# Fitting an antibody Fv to a VOC domain surface

A surface that mixes charged side chains with small hydrophobic ones poses a double problem: a binder must cover the nonpolar patches without burying charges that have no partner. The site considered here, on a VOC domain-containing protein from the Rhizobium/Agrobacterium group, is such a surface. All structures and binding outcomes below are computed, and none is measured.

Target sequence: MAFESILAGIAVADMQRARVWYSAFFDREPDRVPMATDMEWDFPGGSTVQVFKDEDRAGSSSATLVPDDLDAELARLAELGHQPKERSSGKFEVAIFEDMDGNRLVLAEPA

Starting Fv: VH: EVQLVQSGAEVKKPGSSVKVSCKASGGTFSDYVINWVRQAPGQGLEWMGGILPYDDTTNYAQKFQGRVTITADESTSTAYMELSSLRSEDTAVYFCARDEYVGGYIFDIWGQGTMVTVSS VL: QSVLTQPPSASGTPGLRVTISCSGSSSNIISRLVNWYQHLPGTAPKLLIHSNDKRPSGVPDRFSGSKSGTSASLAISGLQSEDEADYYCAAVDLSLVELVFGGGTKLTVL

Binder residues carry the prefix HC (heavy chain) or LC (light chain), and residues without a prefix belong to the target. Numbering is sequential along each chain and follows no antibody scheme.

In the starting model, HC Val33, HC Val102, LC Val92, LC Val97 and LC Leu94 lie against the target helix that spans Met15 to Ala24. Polar contacts flank them, including salt bridges from HC Asp55 to Lys53 and from LC Arg32 to Glu29. Each mutant is built on the running best and compared with it.

## The CDR-H3 glycines and the CDR-H2 edge

HC Gly103Leu/LC Ser31Thr is likely a large setback. Beforehand, HC Gly103 in CDR-H3 only grazes Gln16 and Arg19, and LC Ser31 in CDR-L1 only grazes Leu80. The mutant cannot be placed reliably on the target, so its contacts are unknown. Leucine may crowd the helix or restrict a backbone that needs glycine, but its effect is not separated from that of the threonine.

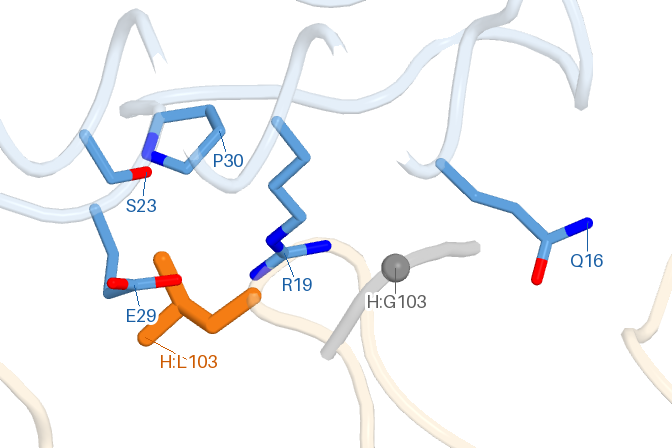
HC Gly103Leu is laid onto the earlier pose, with the old side chain in gray, the new one in orange, and target Gln16, Arg19, Ser23, Glu29 and Pro30 in blue. Here and below, any dashes link polar atoms that lie close in one sampled model; the text counts only contacts that most of the models share.

Swapping in HC Tyr54Lys/LC Ser26Thr gives a much weaker predicted binder. The CDR-H2 tyrosine rests on Ala36 and Thr37 in a target loop, while LC Ser26 hardly reaches Glu79 and Leu80. No dependable complex emerges after the change. A flexible, charged lysine is plausibly a poor cover for these small, uncharged residues, though either substitution could be responsible.

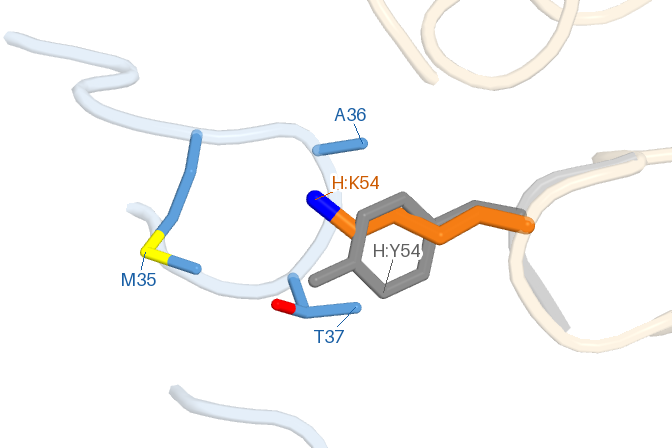
HC Tyr54Lys is shown beside target Met35, Ala36 and Thr37.

With HC Asp55Glu/HC Gly103Tyr in place, the binder is predicted to fall far below the running best. HC Asp55 originally pairs with Lys53, and glutamate keeps that charge but carries it one methylene farther out. Tyrosine puts a large ring where glycine skims Gln16 and Arg19. The binding mode becomes uncertain, leaving both a disturbed salt bridge and a crowded loop as possible causes.

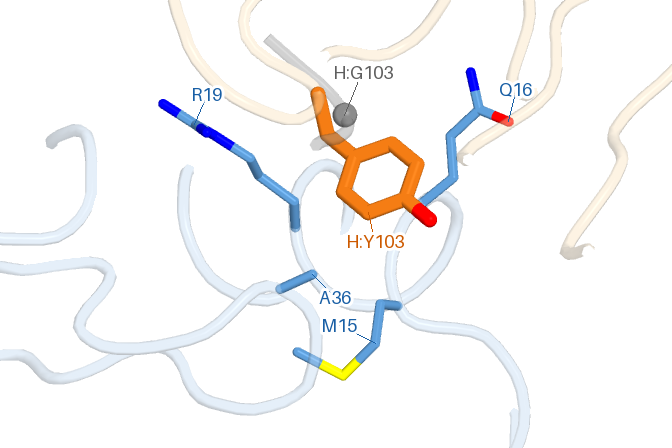
HC Gly103Tyr is shown with target Met15, Gln16, Arg19 and Ala36.

Checked in silico, HC Val33Tyr/HC Gly104Trp looks like a severe downgrade. In the running best, the CDR-H1 valine sits against Gln16 and HC Gly104 brushes Arg19. Both substitutions add considerable bulk facing the helix, which may keep the partners apart, although there is no trustworthy structure of the mutant to confirm this.

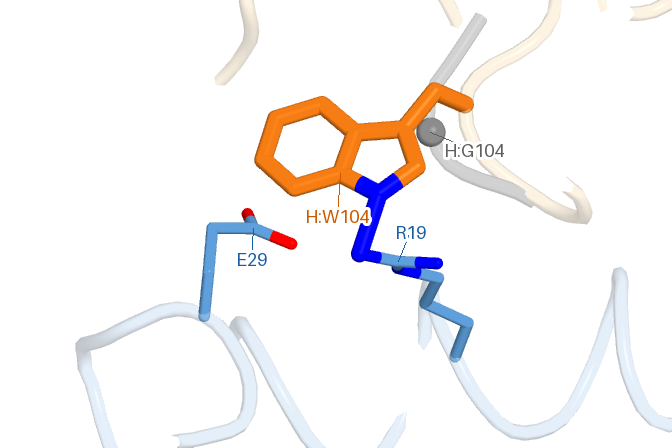
HC Gly104Trp appears with target Arg19 and Glu29.

The HC Tyr54Leu/LC Leu33Phe mutant looks like an improvement in the model. Leucine touches Ala36 and Thr37 more lightly than tyrosine does, and phenylalanine in CDR-L1 keeps the contact with Glu29. Elsewhere, HC Tyr105 and LC Val97 both gain packing against Val20. The benefit may therefore come from a closer seating on the helix, but it cannot be assigned to either substitution. Both are carried forward.

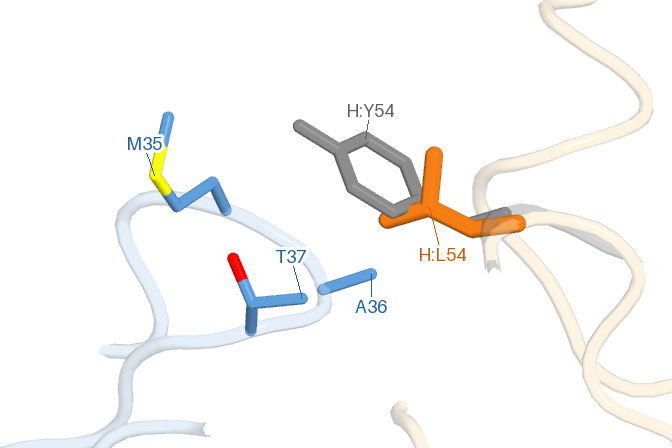
HC Tyr54Leu is drawn next to target Met35, Ala36 and Thr37.

## Positions around the target helix

HC Val33His/HC Tyr101Asp/LC Val92Ile is likely a major setback. The original residues lie against Gln16, at the fringe of Arg19 and against Val20, respectively. The mutant has no well-defined placement, so contacts do not explain the loss or show which substitution causes it.

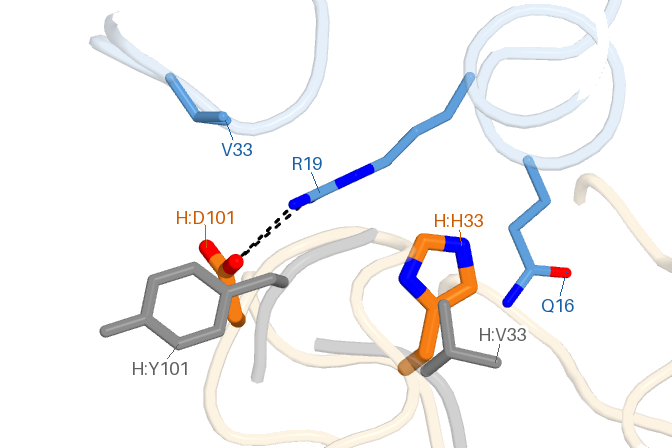
HC Val33His and HC Tyr101Asp are shown with target Gln16, Arg19 and Val33.

Introducing HC Ile51Tyr/LC Ser27Thr leaves a far weaker binder by prediction. HC Ile51 makes only marginal contact with Gln16, and LC Ser27 has no consistent target partner, yet the model no longer settles on a bound arrangement. An indirect effect is plausible, such as the larger tyrosine distorting the base of CDR-H2.

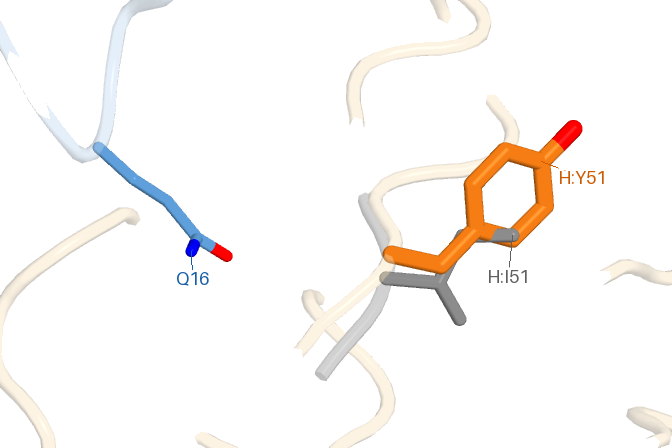
HC Ile51Tyr is shown near target Gln16.

With HC Thr58His/HC Tyr101Trp in place, the binder is expected to underperform the running best by a wide margin. The threonine just reaches Asp14, and the tyrosine just reaches Arg19. Both replacements are larger, and the resulting complex is too uncertain to interpret. One inference is that a light contact need not mean there is room to fill.

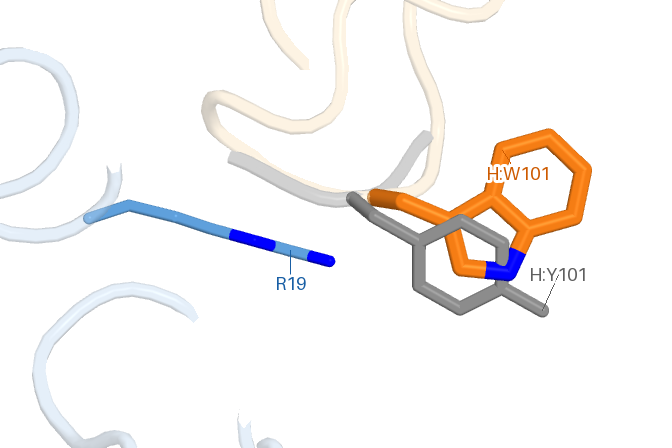
HC Tyr101Trp appears beside target Arg19.

Evaluated computationally, HC Tyr101Asp/LC Ile29Arg looks like an upgrade. HC residue 101 goes from a glancing contact with Arg19 to packing against target Val33, and a small acidic side chain plausibly suits the vicinity of that arginine. LC residue 29 has no stable target contact before or after, although an indirect contribution remains possible. LC Phe33 gains contact with Arg28, while HC Asn59 loses its hydrogen bond to Asp14. Both substitutions enter the running best.

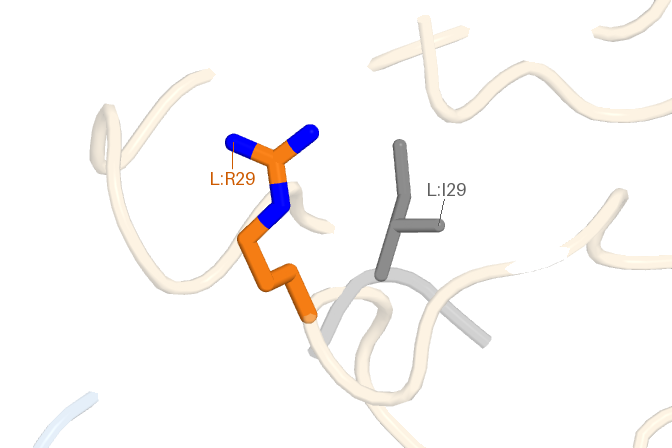
LC Ile29Arg is shown with no target residue close enough to be drawn.

The HC Val33Gln/HC Leu54Tyr mutant looks like a step backward in predicted binding. Glutamine keeps the packing against Gln16 and adds a hydrogen bond to it, the restored tyrosine again covers Ala36 and Thr37, and HC Thr57 gains a hydrogen bond to Lys53. These contacts do not explain the decline. A new hydrogen bond must repay the cost of stripping water from its partners, so added contacts need not be a net gain.

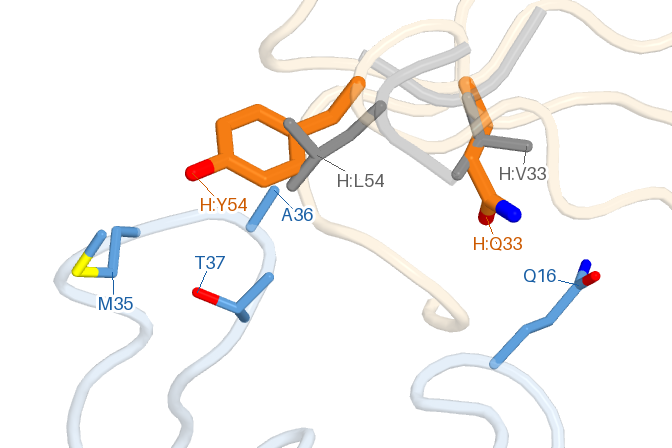
HC Leu54Tyr and HC Val33Gln are drawn with target Gln16, Met35, Ala36 and Thr37.

HC Val33His/HC Tyr105Phe/LC Val97Tyr is likely an improvement. Histidine lies against Gln16 as valine does. HC Phe105, lacking the tyrosine hydroxyl, keeps Val20 and also meets Gln16. In CDR-L3, LC Tyr97 retains Arg17 and Val20 and extends to Trp21. Nearby, HC Asn59 gains hydrogen bonds to Asp14 and Gln16, and HC Asp31 settles against Ala36.

Broader aromatic coverage of the helix is a reasonable explanation, though no single substitution is isolated, and all three are kept. Because HC His33 and HC Asp101 now both belong to the running best, their earlier failure alongside LC Val92Ile points tentatively to the isoleucine or to that particular combination.

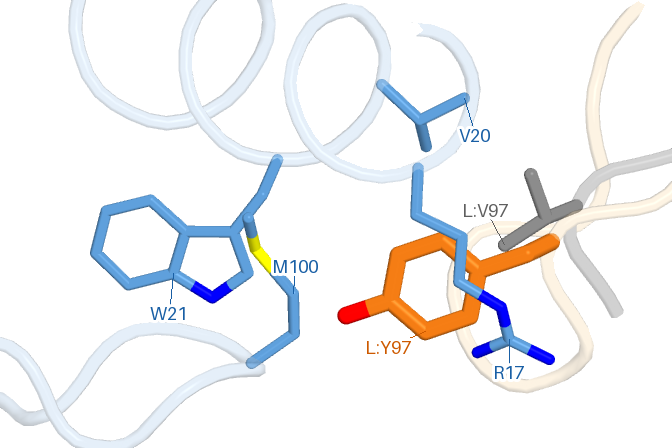
LC Val97Tyr is shown among target Arg17, Val20, Trp21 and Met100.

## The polar flanks of the interface

Swapping in HC Asp31Lys/HC Asp55Tyr/HC Asn59Tyr yields much weaker predicted binding. The substitutions reverse a charge beside Ala36, remove the carboxylate that pairs with Lys53, and replace the asparagine that hydrogen bonds to Asp14, Gln16 and Arg17. No credible bound geometry remains. Loss of this polar network is a plausible cause, since bulky tyrosines are unlikely to reproduce it.

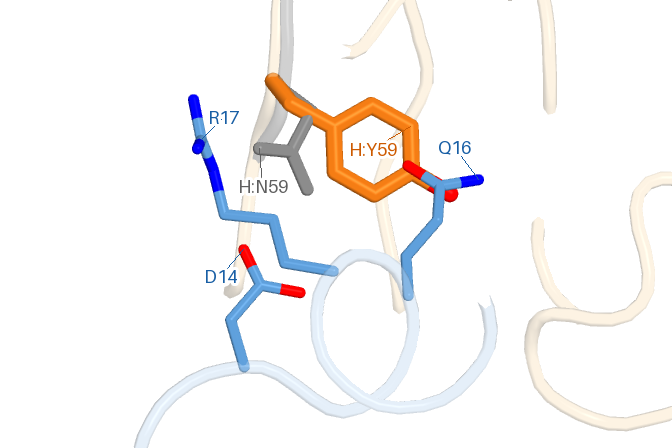
HC Asn59Tyr is laid onto the earlier pose beside target Asp14, Gln16 and Arg17.

With HC Ile106Arg/HC Asp108Val in place, the binder is predicted to outperform the running best. Neither original CDR-H3 residue holds a lasting contact with the target. The arginine forms a salt bridge with Glu29, although it also approaches the like charge of Arg19, while the valine remains out of contact. The new ion pair may outweigh the repulsion, but removal of the aspartate could also contribute. Both substitutions are retained.

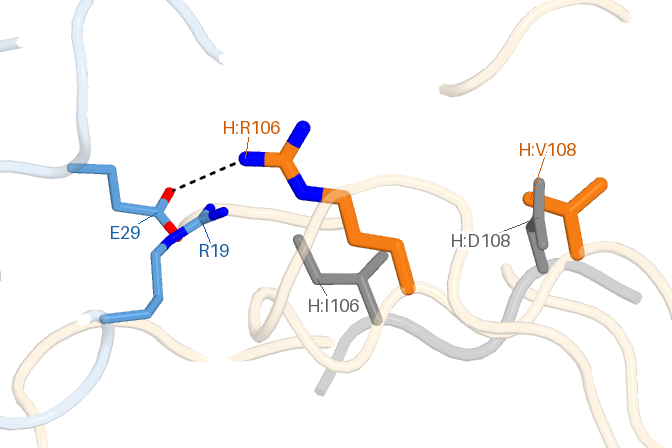
HC Ile106Arg and HC Asp108Val appear with target Arg19 and Glu29.

In silico, HC Asp31Gly/HC Gly103Asp looks like a steep downgrade. HC residue 31 only skims Ala36 in either form. The new aspartate presses against Met15, Gln16 and Arg19, and HC Thr57 gains a hydrogen bond to Lys53. However, HC Asp101 now lies near the like-charged Glu29, and HC Asn59 loses its packing against Arg17. A side chain at HC position 103 may displace the loop. That reading also fits the leucine and tyrosine mutants, although each carries a second substitution.

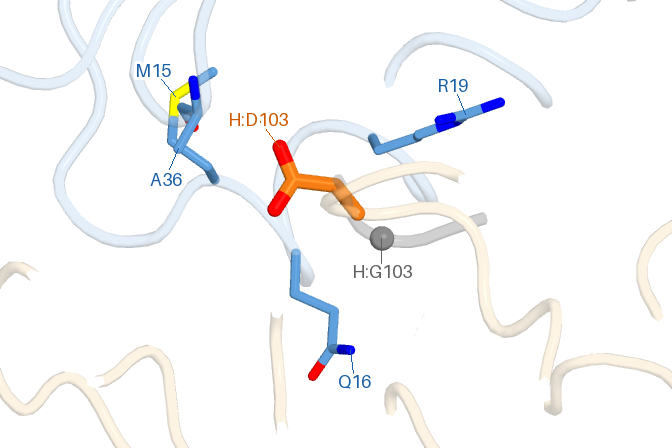
HC Gly103Asp is shown with target Met15, Gln16, Arg19 and Ala36.

The HC Asn59Gly/LC Phe33Asp/LC Leu94Ile mutant looks like a step backward in the model. Glycine gives up the hydrogen bonds to Asp14, Gln16 and Arg17. Aspartate replaces a ring that covers Ser23, Arg28 and Glu29 with a negative charge beside Glu29, which also loses its salt bridge to HC Arg106 and its hydrogen bond to LC Ser51. Isoleucine keeps Ala24 and adds Val20, apparently too little to offset these losses.

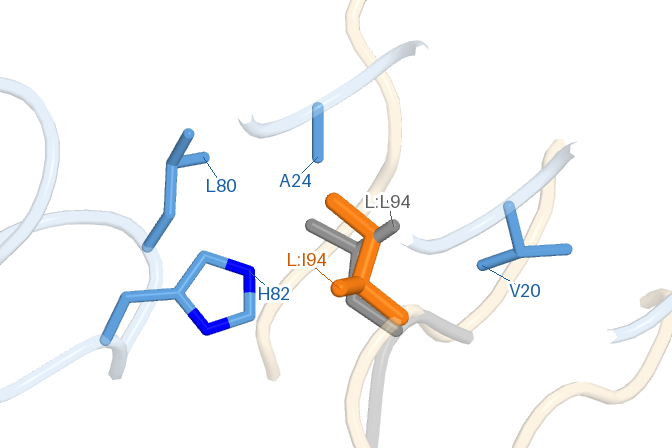
LC Leu94Ile is drawn with target Val20, Ala24, Leu80 and His82.

## The whole interface

The overall best design is the one completed by HC Ile106Arg/HC Asp108Val. It also carries HC Val33His, HC Tyr54Leu, HC Tyr101Asp, HC Tyr105Phe, LC Ile29Arg, LC Leu33Phe and LC Val97Tyr. It is predicted to bind far better than the starting Fv, and its interface is modelled with confidence.

Final Fv: VH: EVQLVQSGAEVKKPGSSVKVSCKASGGTFSDYHINWVRQAPGQGLEWMGGILPLDDTTNYAQKFQGRVTITADESTSTAYMELSSLRSEDTAVYFCARDEDVGGFRFVIWGQGTMVTVSS VL: QSVLTQPPSASGTPGLRVTISCSGSSSNRISRFVNWYQHLPGTAPKLLIHSNDKRPSGVPDRFSGSKSGTSASLAISGLQSEDEADYYCAAVDLSLYELVFGGGTKLTVL

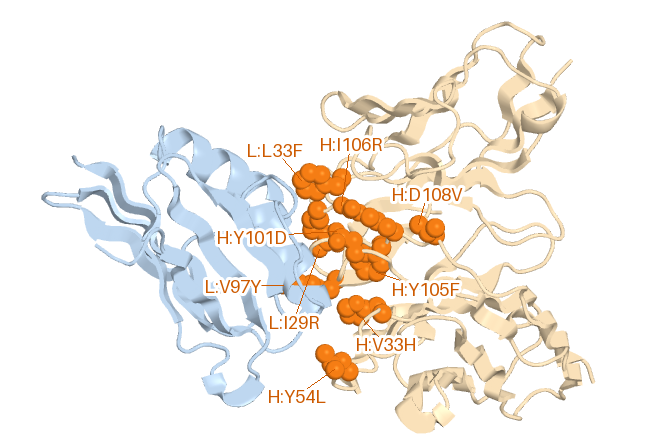
The final complex is shown with the target in pale blue, the binder in pale orange, and side chains that differ from the start as orange spheres.

The predictions favor a binder that covers the target helix with aromatic and aliphatic side chains. Rings suit HC positions 33 and 105 against Gln16, LC position 97 against Arg17, Val20 and Trp21, and LC position 33 against Ser23, Arg28 and Glu29. LC Val92 and LC Leu94 supply aliphatic contacts to Val20 and Ala24, while HC Val102 fits against target Met15, Val33 and Ala36.

Around this core, the models favor matched polar partners: HC Asp55 for Lys53, HC Asp101 for Arg19, HC Arg106 and LC Ser51 for Glu29, and LC Arg32 for Asp27. HC Asn59 hydrogen bonds to Asp14, Gln16 and Arg17, and the CDR-H3 backbone also engages Arg19.

Because every mutant combines substitutions, the features to avoid are inferred. The predictions disfavor replacing the glycines at HC positions 103 and 104, placing an acid beside Glu29, and giving up the polar contacts of HC Asp55 and HC Asn59. They favor added bulk chiefly where it extends existing packing and leaves the surrounding charges paired.